# Shaping a minibinder against a DUF7793 protein

The binder covers a mostly helical surface of the DUF7793 domain-containing protein from a Flavobacteriales bacterium, where leucines and phenylalanines lie among charged residues. Nothing here was tested experimentally: structures and binding effects alike are computed predictions.

Target: MLPAMPRAAHAPYELWREDGLLRVELTAQARIGRWEMCELIRLAEAMDPQGSMPLLVMLGPQVRVSPDARTLLVRCSKRRGRAVAFIAAELADRLQGEFFLRFHKPAFPFRVCAEVHEALAWIARWKPQLMPLPRSPSDC

Starting binder, 91 residues: QRFSADEQRALARFLRAYLRKHPKEVARQLRRLARGSGGASSPERRRRVIEQLVDYLIDALSDFFPDGDIIESLRSAVNEVLEDLLDRSER

Structure prediction before any mutation:
């Protein structure tokens, strides 16, 4: 079972709930492989079993998400309608999000932003999904 | 291969278009690199700064381009776009 900590201070990320949103901060130079992604998915499920909260993913510089981790995310999210805002200050980091969007083609709403306020504005226009997500990412 | 050669070429086209749509941000990155490399304004330093940004972009995106021939073609194309954008930003 994954730890129930609101924030994992020693991991390459922090995940918490705040203001009706799930928030993920990836620390600078973090490497998110299959195991880290699986853990994030499980923690998000534990914090929001209904799958109703939008997710803000805030990247520190030079974060890399492996191909296996990206594939896992798409596979586990086929039934999820949660909006995901991908926020990165650096051009190269944002391009990773743009490539993910265009080539993995996630089924959930996904938006690349440079700043948090852009993400919040996008989320404010997005209607919460009317069909809650039915279960955990067991398909992973 | 995770992406076909056709998909990689489409990605390369997207990358070039994306850089051209964000000229101010590209110029900012280039200026930041230029200051870190000593500040001298010469053709050799300009080439080095562009190469640094190309290396950074290609490294960040390299796992989308497993085909070495395509990634080298992309490197050349990105370099051309950055040269053009830097020319415009210096005015």
């Amino acid at each position: 079972m994954l730890p129930a900590m609101p924030r994992a201070a020693h991991a390459p990320y922090e995940l918490w709930r705040e203001d009706g949103l799930l928030r993920v901060e990836l620390t600078a130079q973090a490497r998110i492989g299959r195991w880290e992604m699986c853990e994030l998915i499980r923690l998000a499920e534990a914090m929001d079993p209904q799958g109703s909260m939008p997710l803000l993913v805030m990247l520190g510089p030079q974060v890399r998400v492996s191909p296996d981790a990206r594939t896992l995310l798409v596979r586990c999210s086929k039934r999820r309608g949660r909006a995901v805002a991908f926020i990165a200050a650096e051009l190269a980091d944002r391009l990773q999000g743009e490539f993910f969007l265009r080539f993995h083609k996630p089924a959930f709403p996904f938006r690349v932003c440079a700043e948090v306020h852009e993400a919040l504005a996008w989320i404010a226009r997005w209607k919460p999904q009317l069909m809650p997500l039915p279960r955990s990412p067991s398909d992973c | 291969q995770r992406f076909s050669a056709d998909e990689q070429r489409a990605l390369a086209r997207f990358l070039r278009a994306y850089l051209r749509k964000h000229p101010k941000e590209v110029a900012r990155q280039l200026r930041r690199l230029a200051r870190g490399s000593g500040g001298a304004s010469s053709p050799e330093r300009r080439r080095r700064v562009i190469e640094q940004l190309v290396d950074y972009l290609i490294d960040a995106l390299s796992d989308f381009f497993p085909d070495g021939d395509i990634i080298e073609s992309l490197r050349s194309a990105v370099n051309e776009v950055l040269e053009d954008l830097l020319d415009r930003s210096e005015r």

Each round mutates the reference, the best design so far, and is compared with it. Residues belong to the binder unless marked as the target's.

## Round 1: tyrosine 56 to aspartate, phenylalanine 64 to methionine

What does replacing two rings on helix 3 do?

Result: Predicted affinity is about unchanged, and the starting design stays the reference. Asp56 largely loses the tyrosine's contacts with target Gln62 and Ala92, while nonpolar Met64 still meets target Arg70 and Phe99.

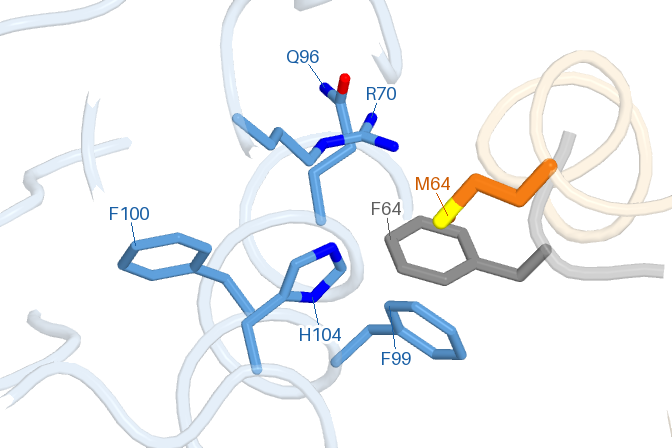
Phenylalanine 64 to methionine near target Arg70 and Phe99, with the old side chain gray, the new orange and the target blue. Here and below, any dashes link polar atoms that lie close in one sampled model; some don't hold up in repeat predictions, and the text doesn't count them.

## Round 2: tyrosine 18 to phenylalanine, tyrosine 56 to glutamate

What happens without these tyrosines?

Result: Predicted affinity is higher, and both mutations enter the reference. On helix 1, Phe18 keeps target Leu91, Leu95 and Glu98 and adds target Arg94. Glu56 only grazes the surface, while Lys21 gains a salt bridge to target Glu98. A ring without a hydroxyl may suit the leucines, though neither mutation is isolated.

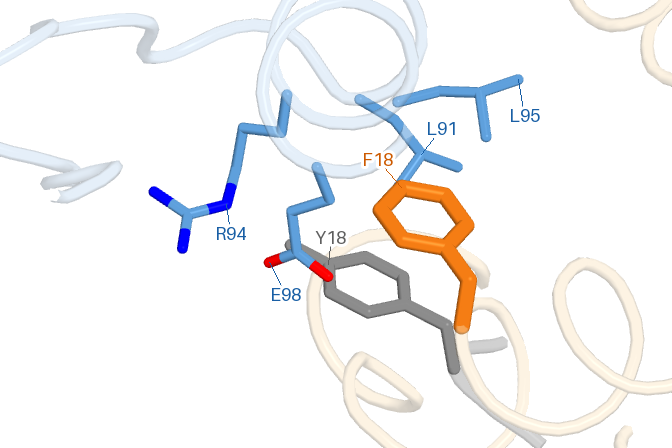
Tyrosine 18 to phenylalanine near target Leu91 and Leu95.

## Round 3: glutamate 25 to aspartate, alanine 60 to valine

How do a shorter acid and a branched side chain fare?

Result: Predicted binding holds steady, so the reference stays. Asp25 on helix 2 trades glancing contacts for a salt bridge with target Arg94, and Val60 additionally reaches target Arg64 and Leu95, without evident benefit.

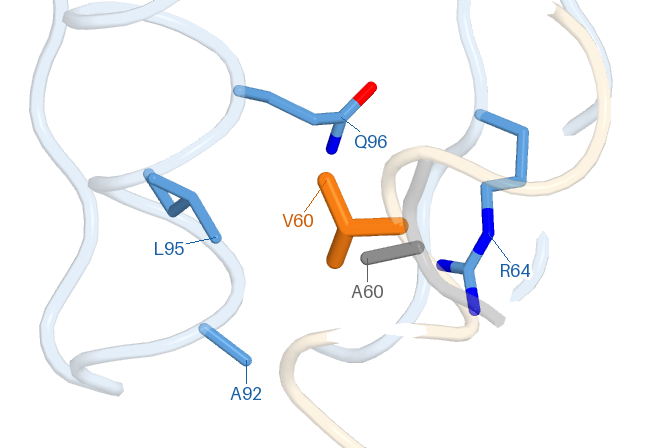
Alanine 60 to valine near target Ala92 and Gln96.

## Round 4: glutamate 56 to alanine, leucine 57 to alanine

What does trimming these helix 3 neighbours do?

Result: The variant is predicted to bind far more weakly. Leu57 covers target Leu91, Ala92 and Leu95, whereas alanine scarcely reaches the last. Glu56 has little contact to lose, so reduced hydrophobic packing is the likelier cause.

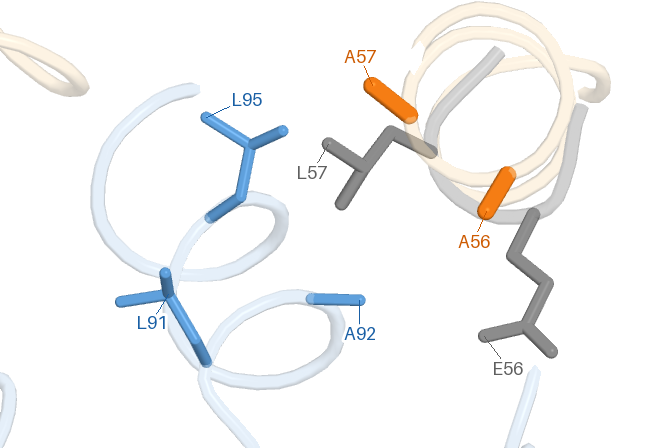
Glutamate 56 and leucine 57 to alanine near target Ala92 and Leu95.

## Round 5: leucine 19 to lysine, phenylalanine 65 to valine

What follows from adding a charge and shrinking a loop residue?

Result: Predicted affinity is much lower. The reference rests Phe65 against target Phe99, with Leu19 brushing target Leu91. The variant cannot be placed reliably, so its contacts are unknown.

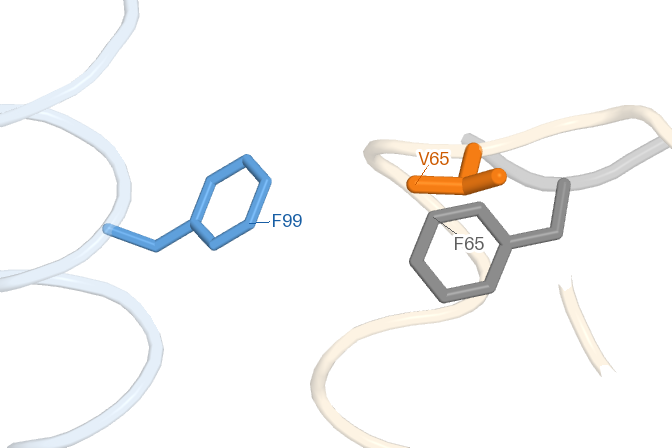
Phenylalanine 65 to valine near target Phe99.

## Round 6: phenylalanine 18 to methionine, leucine 19 to lysine

How does helix 1 take two flexible side chains?

Result: The pair is expected to hurt greatly. No dependable bound arrangement emerges. Losing the ring against the target's leucines may matter, but Lys19, shared with round 5, is also suspect.

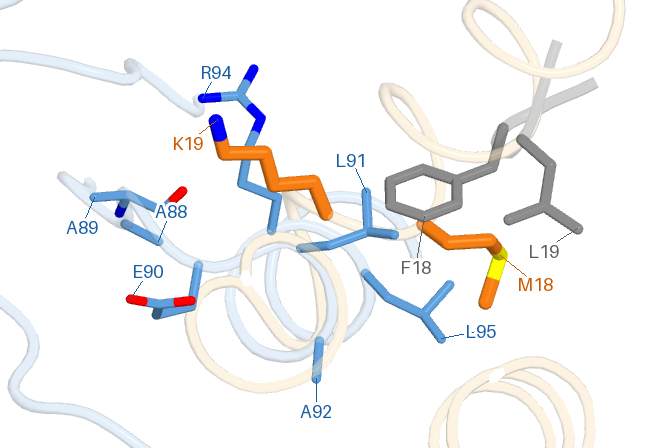
Phenylalanine 18 to methionine and leucine 19 to lysine, overlaid on the reference pose near target Leu91.

## Round 7: phenylalanine 18 to tyrosine, alanine 60 to tyrosine

What do tyrosines do here?

Result: The modelled interface deteriorates sharply. Tyr18 loses target Arg94, and the Lys21 salt bridge disappears. Tyr60 meets target Ala92 and Gln96 just as alanine does, possibly crowding them.

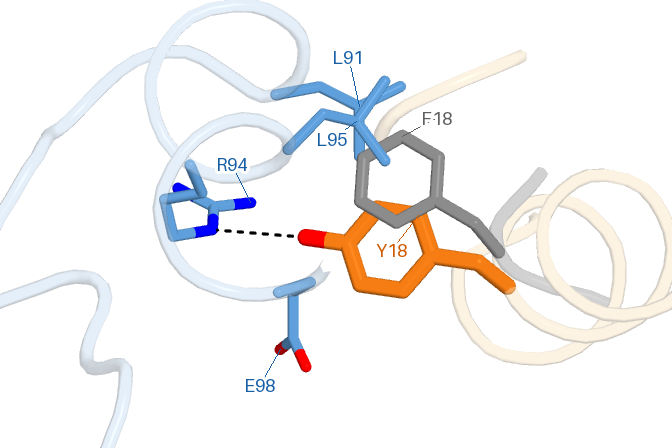
Phenylalanine 18 to tyrosine near target Arg94 and Glu98.

## Round 8: phenylalanine 14 to leucine, glutamine 29 to tyrosine

What if helix 1 loses a ring and helix 2 gains one?

Result: Predicted binding is much weaker. Phe14 spans target Leu95, Glu98, Phe99, Arg102 and Phe103; the smaller leucine keeps only target Phe99 and Arg102. Tyr29 also gives up glutamine's hydrogen bond to target Glu90.

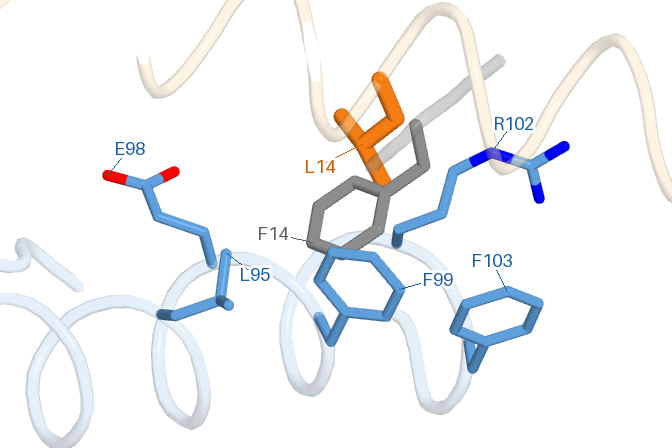
Phenylalanine 14 to leucine near target Phe99 and Arg102.

## Round 9: phenylalanine 14 to valine, phenylalanine 64 to valine

How do valines compare with these rings?

Result: Predicted affinity falls steeply. Val14 retains only target Phe99 and Arg102, while Val64 keeps target Arg70 but loses target Phe99 and His104. Valine is hydrophobic but probably lacks the reach.

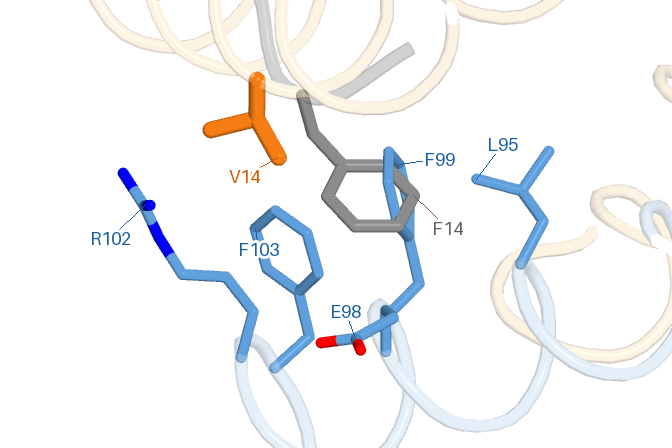
Phenylalanine 14 to valine near target Leu95 and Phe103.

## Round 10: lysine 21 to phenylalanine, alanine 60 to leucine

What does extra hydrophobic bulk do?

Result: It is predicted to weaken binding. Phe21 forfeits the salt bridge to target Glu98 and finds no lasting contact. Leu60 touches the same residues as alanine.

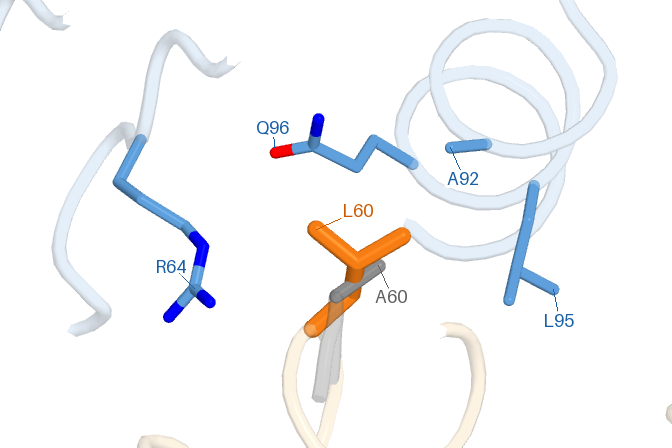
Alanine 60 to leucine near target Ala92 and Gln96.

## Round 11: phenylalanine 14 to glutamine, phenylalanine 64 to isoleucine

How do an amide and a branched chain perform?

Result: Predicted affinity is far lower. Polar Gln14 merely skims target Phe99 and Arg102. Ile64 swaps target His104 for target Gln96 and Phe103, apparently without compensating.

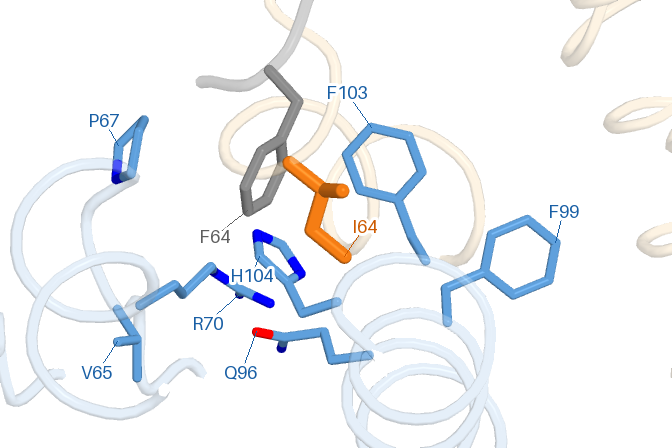
Phenylalanine 64 to isoleucine near target Arg70 and Phe99.

## Round 12: lysine 21 to alanine, aspartate 63 to threonine

What does removing two charges do?

Result: It is expected to hurt. Thr63 leaves target Pro67 but gains hydrogen bonds with target Val65 and Arg70. Ala21 cannot pair with target Glu98, which, alongside round 10, suggests that salt bridge is useful.

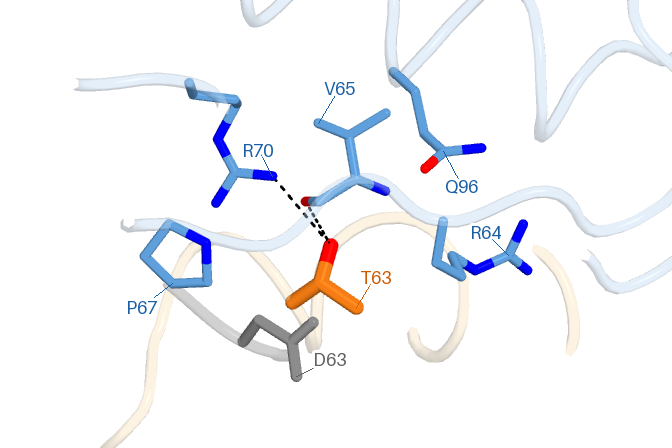
Aspartate 63 to threonine near target Val65 and Arg70.

## Round 13: phenylalanine 14 to tyrosine, aspartate 59 to glutamate

How do two conservative mutations fare?

Result: The design is predicted to bind more weakly. Tyr14 hydrogen-bonds to target Glu98 but loses target Leu95 and Phe103. The longer Glu59 drops the salt bridge to target Arg64, and Lys21 loses its own.

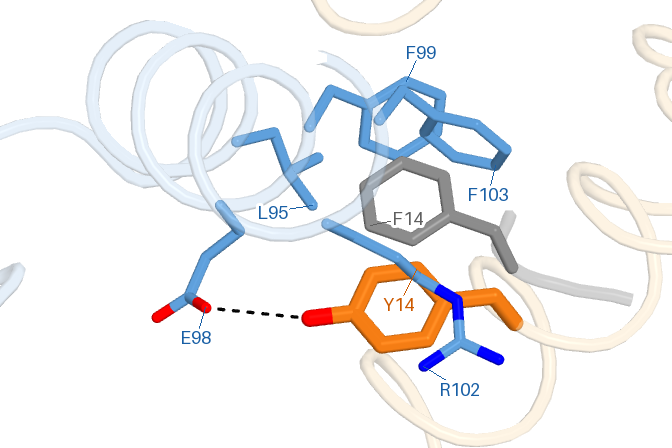
Phenylalanine 14 to tyrosine near target Glu98.

## Round 14: leucine 61 to glutamine, aspartate 63 to histidine

How does helix 3 take an amide and a polar ring?

Result: The modelled interface deteriorates. Gln61 exchanges target Phe99 for target Gln96, plausibly a poor trade of hydrophobic packing. His63 keeps target Pro67 and adds target Arg64.

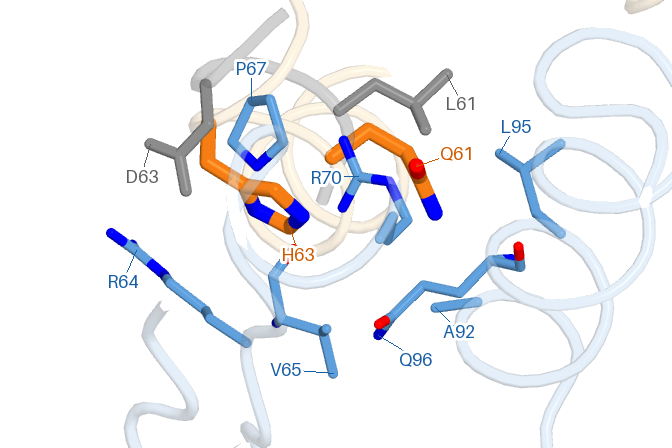
Leucine 61 to glutamine and aspartate 63 to histidine near target Pro67 and Leu95.

## Round 15: glutamate 25 to methionine, phenylalanine 64 to histidine

What if one site becomes less polar and another more so?

Result: The variant is predicted to bind more tightly and becomes the reference. Where glutamate makes only faint contact, Met25 lies against target Glu90, Leu91 and Arg94. His64 keeps target Arg70 and Phe99, trading target His104 for target Pro67. Better burial of target Leu91, now also touched by Val26, may contribute.

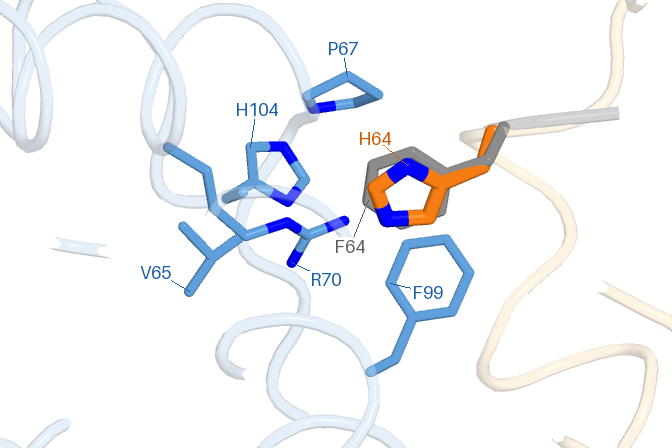
Phenylalanine 64 to histidine near target Pro67 and Arg70.

## Round 16: phenylalanine 14 to alanine, histidine 64 to phenylalanine

What if one phenylalanine goes and another returns?

Result: Predicted affinity is lower. Ala14 retains only target Arg102. Phe64 touches more of the target than histidine does, but seemingly cannot offset that loss.

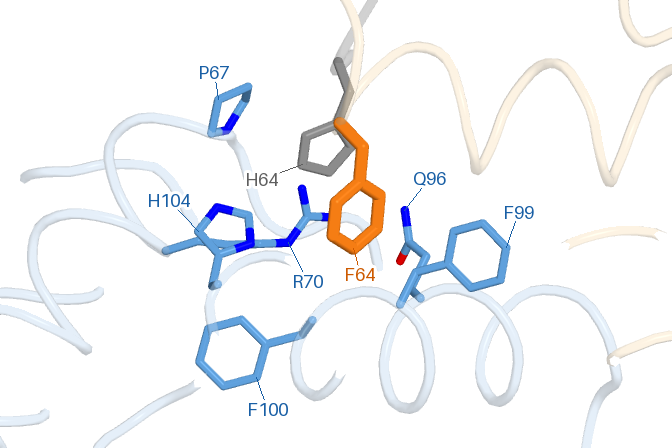
Histidine 64 to phenylalanine near target Phe99 and Phe100.

## Round 17: leucine 57 to glutamine, aspartate 59 to alanine

What happens without this leucine and acid?

Result: Predicted binding weakens greatly, leaving the binder's placement uncertain. Leu57's hydrophobic packing and Asp59's salt bridge to target Arg64 go together, and either loss could be responsible.

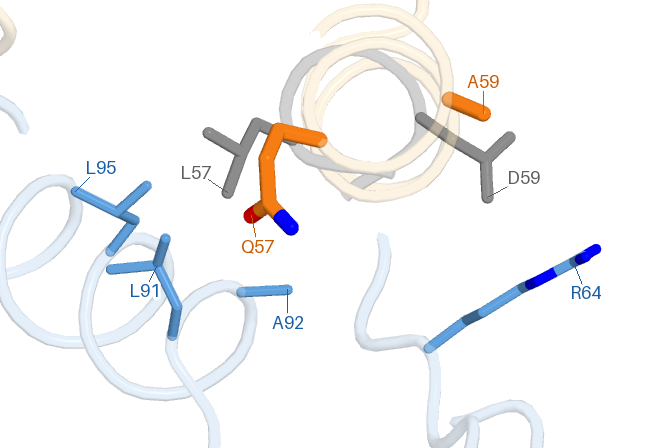
Leucine 57 to glutamine and aspartate 59 to alanine near target Arg64 and Leu95.

## Round 18: alanine 60 to valine, histidine 64 to phenylalanine

How does a more hydrophobic helix 3 fare?

Result: Predicted affinity is essentially level, so the reference stays. Val60 adds target Ala92 and Leu95, and Phe64 adds target His104. The contacts do not explain why no gain follows.

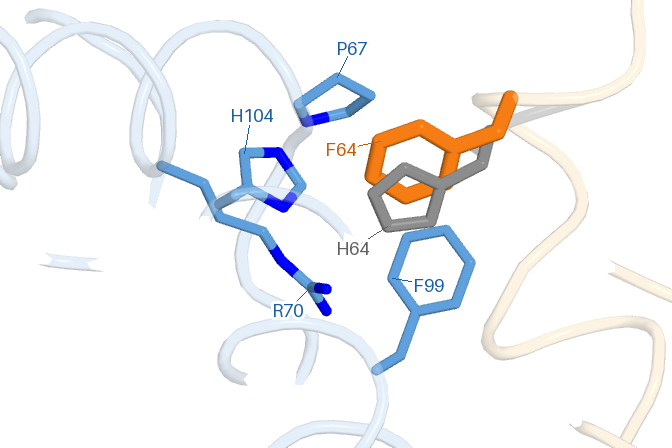
Histidine 64 to phenylalanine near target Phe99 and His104.

## Round 19: phenylalanine 18 to histidine, leucine 61 to proline

What do histidine and proline do within these helices?

Result: Predicted affinity is far lower, and no trustworthy complex emerges. Both original residues contact target Leu95. Histidine is more polar, and proline may distort helix 3.

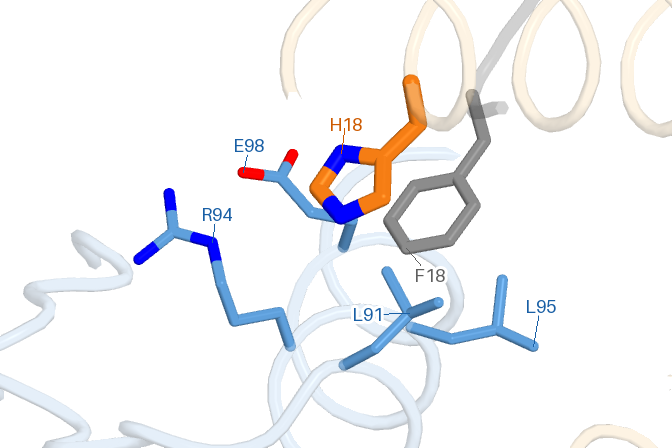
Phenylalanine 18 to histidine near target Leu91 and Leu95.

## The final design

The best design comes from round 15 and is predicted to bind far more tightly than the start, with a confidently modelled interface. It carries tyrosine 18 to phenylalanine, glutamate 25 to methionine, tyrosine 56 to glutamate and phenylalanine 64 to histidine.

Final binder: QRFSADEQRALARFLRAFLRKHPKMVARQLRRLARGSGGASSPERRRRVIEQLVDELIDALSDHFPDGDIIESLRSAVNEVLEDLLDRSER

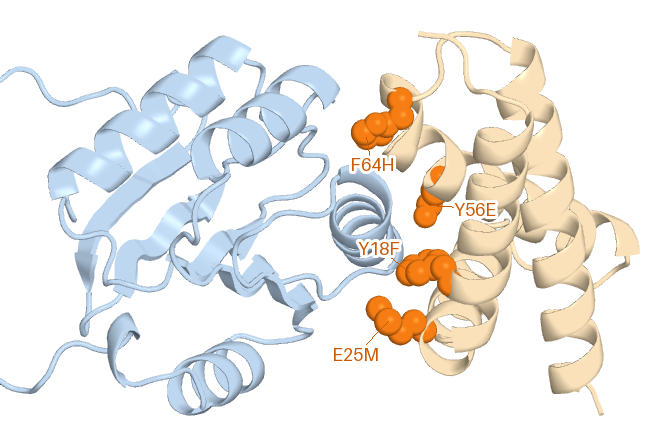
The final complex, with the target pale blue, the binder pale orange and mutated side chains as orange spheres.

## What this target wants

Because mutations come in pairs, individual preferences are inferred. The predictions favor hydrophobic cover over target Leu91, Leu95, Phe99 and Phe103, supplied by Phe14, Phe18, Leu57 and Leu61 and extended by Met25. Around it, they favor salt bridges from Lys21 to target Glu98 and from Asp59 to target Arg64.

Position 64 appears to accept histidine, phenylalanine or methionine, position 60 alanine or valine, and position 56 an acid. The predictions disfavor designs with smaller or more polar residues at 14, 18, 57 or 61, lysine at 19, large side chains at 60, or proline at 61.